The target is bacterial ornithine carbamoyltransferase.

Target sequence: MIAAVISLTGHDFIDVADLDRKQLRQILDRAHAIKAGRWSERPLGGRHIAMLFQKPSHRTRVSFEVGIARLGGSTTTLTENDVQLGVRESVSDAARVLDRYVDGVVARLRSHEDLVRLADASEKPVINGLTDRSHPCQVLADLMTIEEVRGDLRAQHVVYIGDGNNIATSLIEASALSGFALTVISPPGHQPPASVLERARSIDSGTHTVALTDDITNLDGATAIYTDVWTSMGQEREQQARRKAFMRYQVNQAVMDMAPNAVFMHCLPAHRGEEVTDEVIDGPRSVVFQQAGNRLYAQMALMSEIFGEGVARAQGAGQ

Starting minibinder sequence: MSKEEIRDALDARHSELWYQYAKAERRSSIPEERGEPDPAIREEVKRIMAQIQEVLRQLDELERQ

Predicted complex (target, then binder):
């Protein structure tokens, strides 16, 4: 029996939690089908997507550009030197001008608030390529990768070791939607904000729990170990203090040995010798390049749903 | 309407409400250029969540039939 399609047509995608459970499942199923060659429609034919990037990112830029092209669309890229949002013109005015030229925007902005203002002002879909608060497209690829290498998300225990940053935020939201267990291991003072955890509890009616700890040995039953850089862009003055705070949280072979069934995950680029050792990231349990490759398929699935036609529903929802 | 048709309609309504909730929630946490977030947005968030809870209740009831 084929499950009913839930429309995403015309939606923005700013955070993982913008999706409900069925929409997330639908995107992941489409991503697997695209990768397997079982789905090859080109719903972006004749469509033009602006790629608005305040920060360089070859992986995000290339994966979206290639993915949009494979879906039949075209891209135009605007970099930091091309656009100075909030300096030369307001974010709202920039959004309204872009609406005249393009059918959607993929944006990688420093400020999550600026991205939300862009999306609020635009009448076209806005997709979050990365902000200081969330990295939702990466986590879509991560879920796809976990499904490929481990199976049903509901049976998984993901352990994230590191700074309570934008990746951690998006993993927390994904955990609430997908039902995998999540443990976040961070040094004191570096945990995810309480508001992120509160929002995640509202996603699954208060029944889902993310475990927080500062104990790196809390790895029982882990099926994935995920880490990220200790110092994000804009935190360079904090680097020495962060290195001291995080040095006992490096993912090395001893950590992986305590979780013998876990794969190793990282959103890249890695700072080798800091959050992860060469032995681990280059080791046989590392799936980091599979994660990177799945950005293409997860993002194609997302874009195809946003720009594809929705499935009409029978009347009667209002009873 | 069949049970399946009712479920599909409720699922579609849930997804639309969820999207509207996410939009309103994002706006409710961002200060307006002139100061505090608009209190009307906070009330809209509460109203949408109440509608979501009602749809979820109806889905639960449908599955028990």
């Amino acid at each position: 029996m084929i499950a009913a399609v839930i429309s995403l047509t015309g939606h923005d995608f700013i955070d993982v939690a913008d999706l409900d459970r069925k929409q997330l499942r639908q995107i992941l199923d489409r991503a697997h089908a695209i990768k397997a060659g079982r789905w090859s429609e080109r719903p972006l034919g004749g469509r033009h997507i602006a790629m608005l990037f305040q920060k360089p990112s070859h992986r995000t830029r290339v994966s979206f550009e290639v993915g949009i092209a494979r879906l039949g669309g075209s891209t135009t890229t605007l970099t930091e030197n091309d656009v100075q949002l909030g300096v030369r013109e307001s974010v709202s005015d920039a959004a309204r001008v872009l609406d005249r030229y393009v059918d959607g925007v993929v944006a990688r902005l420093r400020s999550h608030e600026d991205l939300v203002r862009l999306a609020d002002a635009s009448e076209k879909p806005v997709i979050n390529g990365l902000t200081d608060r969330s990295h939702p497209c990466q986590v879509l690829a991560d879920l796809m990768t976990i499904e490929e290498v481990r199976g049903d998300l509901r049976a998984q225990h993901v352990v994230y070791i590191g700074d309570g940053n934008n990746i951690a935020t998006s993993l927390i939201e994904a955990s609430a939607l997908s039902g995998f267990a999540l443990t976040v291991i961070s040094p004191p003072g570096h945990q995810p904000p309480a508001s992120v955890l509160e929002r995640a509890r509202s996603i699954d009616s208060g029944t889902h729990t993310v475990a927080l700890t500062d104990d790196i040995t809390n790895l029982d039953g882990a099926t994935a170990i995920y880490t990220d850089v200790w110092t994000s862009m804009g935190q360079e003055r904090e680097q020495q203090a962060r290195r001291k705070a995080f040095m006992r949280y490096q993912v090395n072979q001893a950590v992986m040995d305590m979780a013998p069934n876990a794969v190793f995950m990282h959103c890249l680029p890695a700072h080798r010798g800091e959050e992860v050792t060469d032995e681990v990231i280059d080791g046989p349990r590392s799936v980091v390049f599979q994660q990177a490759g799945n950005r293409l398929y997860a993002q194609m699935a997302l874009m195809s749903e946003i720009f594809g036609e929705g499935v009409a529903r029978a009347q009667g929802a209002g009873q | 309407m069949s049970k399946e048709e009712i479920r599909d309609a409720l699922d579609a309504r849930h997804s639309e409400l969820w999207y509207q909730y996410a939009k309103a929630e994002r706006r409710s946490s961002i200060p307006e250029e002139r100061g505090e977030p608009d209190p009307a947005i906070r009330e809209e968030v509460k109203r949408i969540m109440a509608q979501i809870q009602e749809v979820l209740r109806q889905l639960d009831e449908l599955e028990r039939q």

All structures and binding outcomes described here are computed predictions, not experimental measurements.

The first candidate, W18H, leaves predicted affinity about the same. In the binder's first helix, Trp18 hydrogen-bonds to the backbone of target Ala17 and Leu19 and rests against Asp20 and Ile203. His18 keeps the hydrogen bonds and trades packing on Ile203 for Leu19, suggesting that the smaller ring suffices. The starting design remains the baseline.

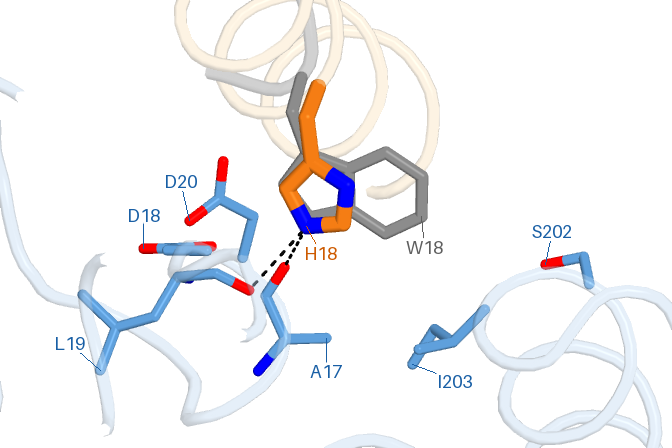
W18H, with the old side chain gray, the new one orange, and target residues, including Ala17, Leu19 and Asp20, blue. Throughout, dashed lines are the polar contacts of just the one model drawn; the text goes by what most predictions agree on, which may be fewer bonds.

With D8N and S15A, predicted affinity increases. Binder Asn8 settles against target Ala4, which Asp8 only grazes, while Ala15 gives up serine's hydrogen bond to target Asp20 but stays against Gln23. Closer packing or the removal of a charge may help, though the replacements are not tested separately. Both enter the baseline.

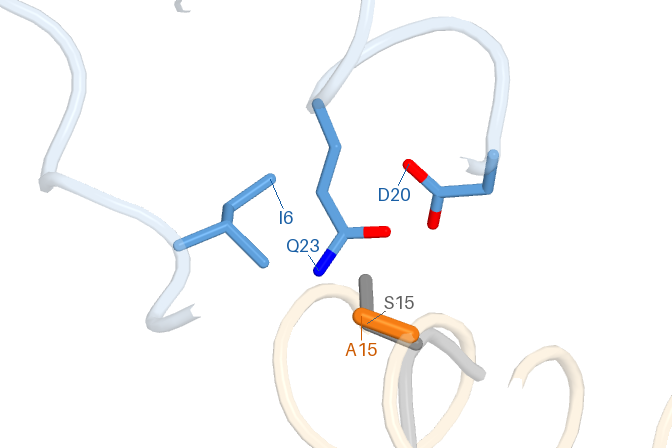
S15A beside target Ile6, Asp20 and Gln23.

Combining A22G and R26Y gives a candidate predicted to bind far more weakly. In the baseline, Ala22 touches target Asp18, and Arg26 lies against target Ile14 and Val116 while forming salt bridges with Asp15 and Asp18. The candidate cannot be placed reliably. Losing the positive charge and loosening the helix with glycine are both plausible causes.

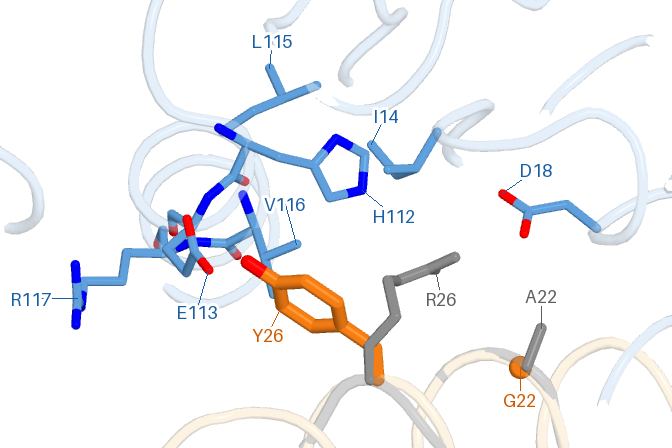
R26Y and A22G laid onto the baseline pose, near target Ile14, Asp18 and Val116.

The N8R and A15L candidate comes out far behind in the prediction. Binder Asn8 and Ala15 sit against target Ala4 and Gln23, respectively. Longer side chains may not fit there, but without a dependable model of the new complex, crowding is only an inference.

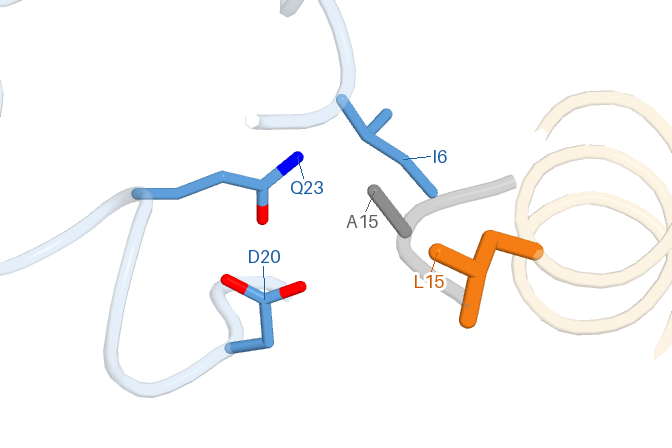
A15L near target Ile6, Asp20 and Gln23.

Pairing W18H with E25D increases predicted affinity. His18 preserves tryptophan's contacts, including target Ile203. Binder Asp25 forms a salt bridge with target Arg199, whereas Glu25 has no stable partner. Elsewhere, binder Glu33 pairs with target Arg133, and binder Arg34 approaches the like-charged target Arg117. Since W18H alone is neutral in the starting design, the shorter acid is the likelier contributor. Both replacements are carried forward.

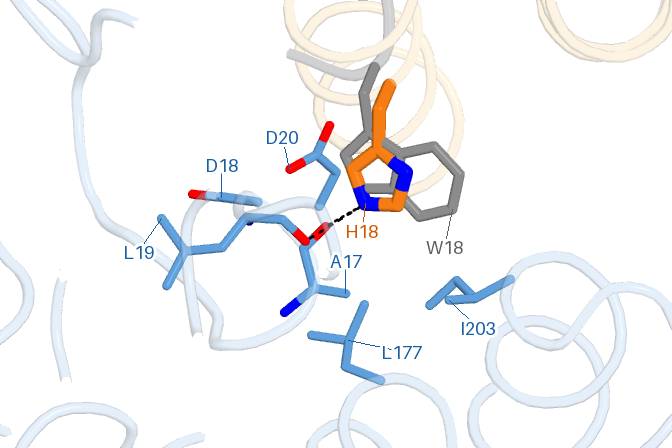
W18H among target Ala17, Leu19, Asp20 and Ile203.

The H14R candidate is predicted to bind more weakly. His14 lies against target Asp20 and hydrogen-bonds to it; arginine forms a salt bridge instead. Although binder Pro31 gains a backbone hydrogen bond to target Arg117, binder Ala15, His18 and Glu33 lose target Gln23, Ile203 and Arg133, respectively. Accommodating the longer side chain may disturb the rest of the helix.

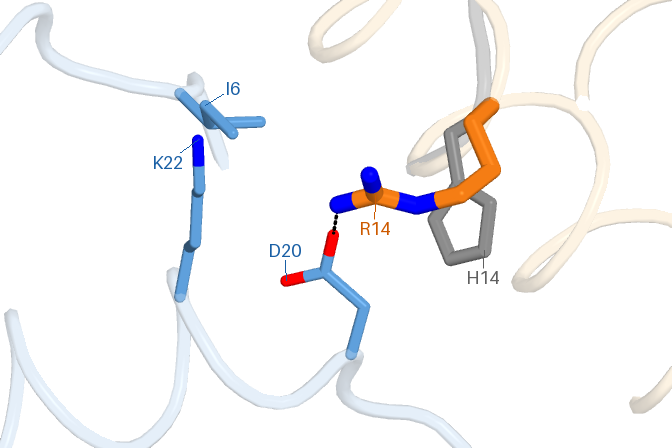
H14R with target Ile6, Asp20 and Lys22.

With A22Y and E33R, predicted affinity decreases sharply. Tyr22 exchanges alanine's contact with target Asp18 for packing on Ala17, Arg199 and Ile203, plus hydrogen bonds to Ser202 and the Ile203 backbone. Binder His18 meanwhile loses Ile203. Arg33 keeps neither glutamate's salt bridge to target Arg133 nor its hydrogen bond to Ser195. Charge reversal, added bulk or both may outweigh the new contacts.

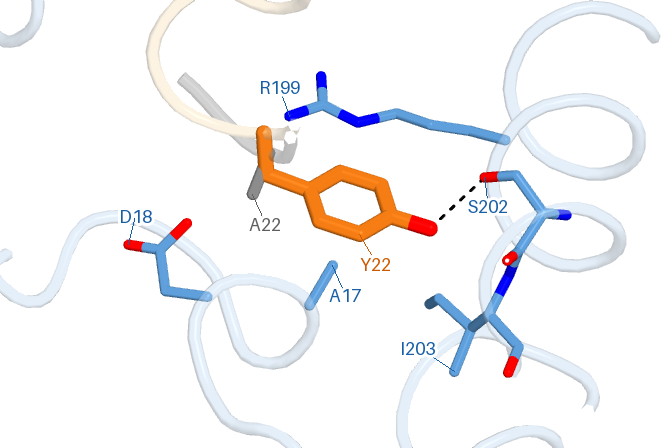
A22Y among target Ala17, Asp18, Arg199, Ser202 and Ile203.

The replacements Y19N and D25Q put the design far behind in the prediction. Binder Tyr19 rests on target His11 and Asp18 and hydrogen-bonds to Asp12, while binder Asp25 pairs with target Arg199. No trustworthy pose emerges for the candidate. Asparagine probably lacks the ring's reach, and neutral glutamine cannot form a salt bridge.

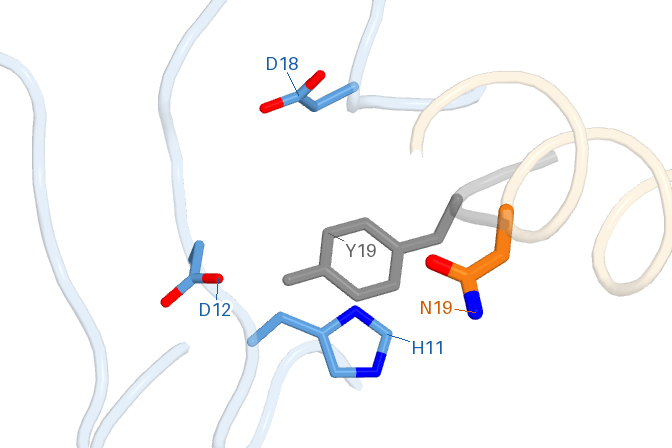
Y19N beside target His11, Asp12 and Asp18.

Predicted affinity decreases with R34I. Binder Arg34 forms a salt bridge with target Glu113 despite lying near target Arg117. Isoleucine finds no lasting contact, and binder Glu33 also loses target Arg133. The attraction to Glu113 appears to be worth more than relief from the neighboring positive charge.

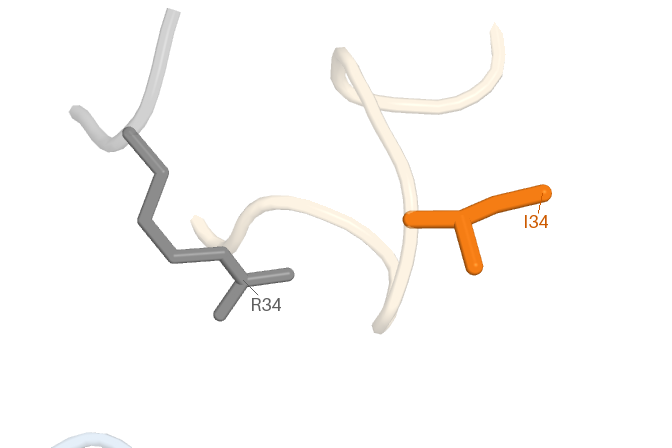
R34I, with the old binder laid onto the new pose and no target residue close enough to draw.

The S29T candidate is predicted to bind more tightly. Position 29 stays marginal: serine skims target Arg199, and threonine skims Ser195. Further along the helix, binder Tyr21 gains contact with target Ile203. A small adjustment in seating could be responsible, as the local contacts do not explain the gain. Thr29 joins the baseline.

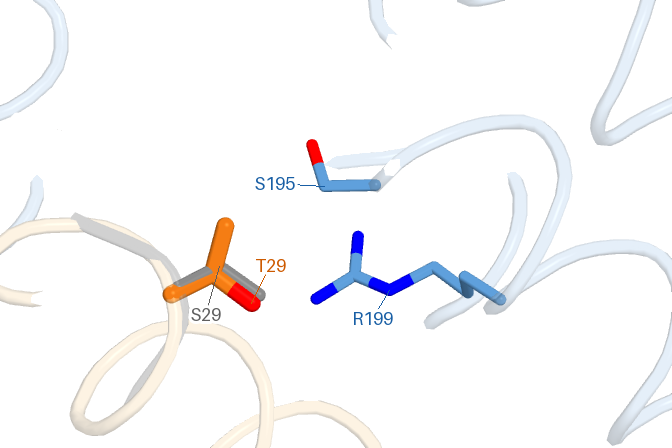
S29T near target Ser195 and Arg199.

Together, E4Q and Q53K leave predicted affinity essentially unchanged. Gln4 loses glutamate's contact with target Met1, and binder Ala15 slips off target Gln23. Position 53, in the binder's second helix, has no consistent target partner before or after. The lost contacts seem to matter little, and the baseline stands.

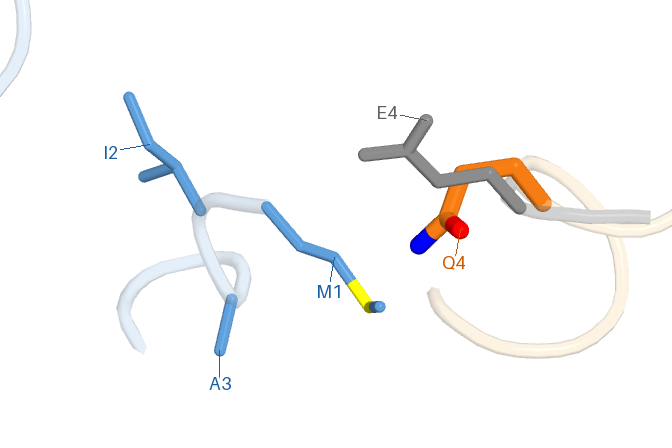
E4Q beside target Met1, Ile2 and Ala3.

A candidate carrying E4N and R34L is predicted to bind much more weakly. Asn4 loses target Met1, and Leu34 loses the salt bridge to target Glu113. Binder Tyr21, Arg27 and Glu33 also part from target Ile203, Asp120 and Arg133, respectively. The earlier results with E4Q and R34I point toward position 34, although Asn4 may add to the cost.

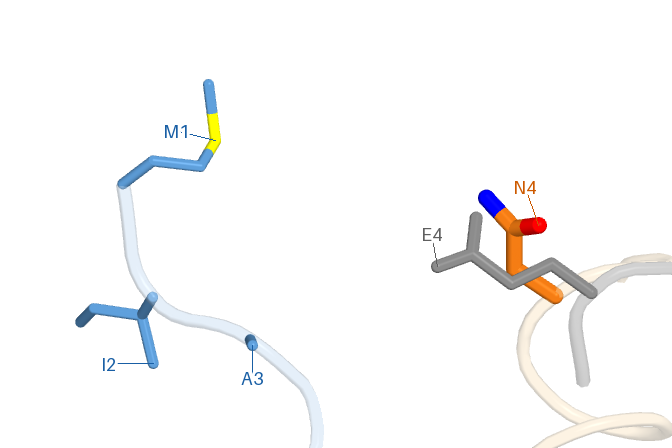
E4N beside target Met1, Ile2 and Ala3.

Introducing D11N and E32R greatly decreases predicted affinity. Asn11 still touches target Lys22 but lacks aspartate's salt bridge, and binder position 32 has no steady partner in either form. Binder Arg27 gains packing on target Asp120, while binder Tyr19, Tyr21 and Glu33 lose target Asp18, Ile203 and Arg133. Either the missing charge pair or an indirect effect of Arg32 could be responsible.

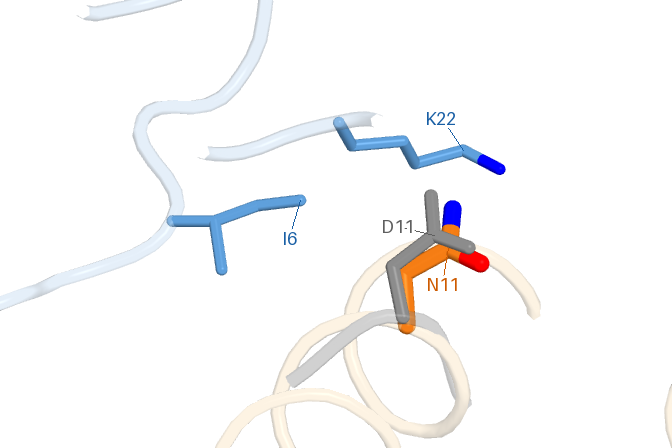
D11N with target Ile6 and Lys22.

The combination of E4W and R26L falls far behind in the prediction. The candidate's placement is too uncertain to assign contacts. Leucine cannot reproduce the salt bridges from binder Arg26 to target Asp15 and Asp18, which is a likely cost, but a bulky tryptophan where Glu4 meets target Met1 may also contribute.

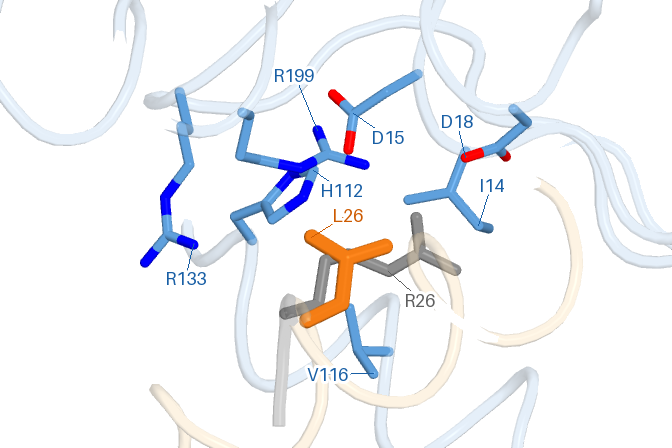
R26L among target Ile14, Asp15, Asp18 and Val116.

For A22W with R26Y, predicted binding is far weaker. Trp22 leaves target Asp18 for Asp15, Ala17, Arg199 and Ser202. Tyr26 stays against target Ile14 and Val116 but offers Asp15 and Asp18 hydrogen bonds in place of salt bridges. The binder shifts: its His14 moves from target Asp20 to Ser202 and Ile203, its His18 reaches Ser202, and its Asn8 leaves target Ala4. The larger rings seem unable to fit together in the original arrangement.

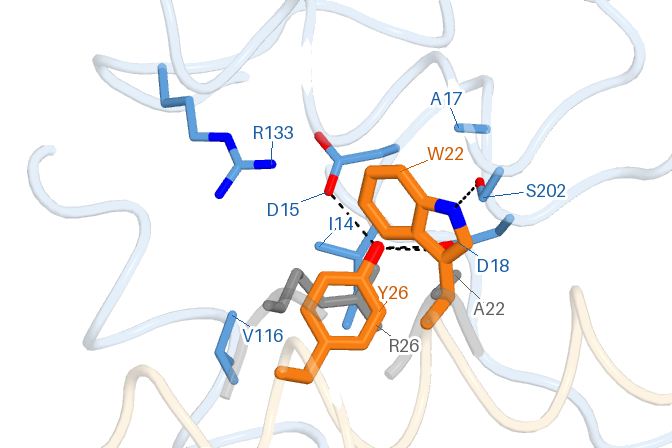
R26Y and A22W with target Ile14, Asp15, Asp18, Val116 and Ser202.

With I30L, predicted affinity decreases. Leucine retains isoleucine's contacts with target Glu113 and Val116 and adds Arg117. Binder Pro31 gains a backbone hydrogen bond to that arginine, and binder Asp25 packs against target Arg199. However, binder Glu33 loses target Arg133 and Ser195, and binder Tyr19 loses target Asp18. The altered branching may nudge the helix away from more valuable partners.

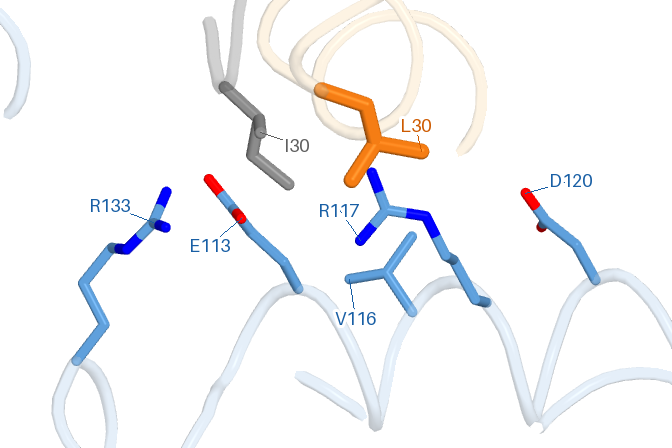
I30L near target Glu113, Val116, Arg117 and Arg133.

The best design overall is the S29T candidate, which also carries D8N, S15A, W18H and E25D. It is predicted to bind far more tightly than the starting design, with a confidently modelled interface.

Final sequence: MSKEEIRNALDARHAELHYQYAKADRRSTIPEERGEPDPAIREEVKRIMAQIQEVLRQLDELERQ

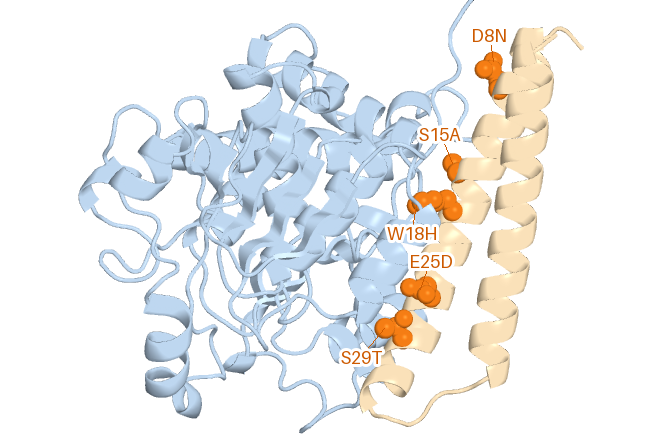
The final complex, with the target pale blue, the binder pale orange, and side chains that differ from the start as orange spheres.

The predictions favor a long binder helix whose charges complement the target's. Acids at binder positions 11, 25 and 33 meet target Lys22, Arg199 and Arg133. Binder Arg26 engages target Asp15 and Asp18, while binder Arg27 and Arg34 meet target Asp120 and Glu113. Rings capable of hydrogen bonding suit the target's loop residues: binder His14 at Asp20, His18 or Trp18 at the Ala17 and Leu19 backbone, and Tyr19 at His11 and Asp12. The preferred binder also has Asn8, small side chains at 15 and 22, Thr29, Ile30 against target Val116, and Tyr21 against target Ile203.

The predictions disfavor removing or reversing the paired charges and adding bulk at positions 15 and 22, although much of that evidence comes from double replacements. H14R, R34I and I30L each lower predicted affinity alone, and new local contacts appear to be a poor trade when they cost established ones elsewhere along the helix.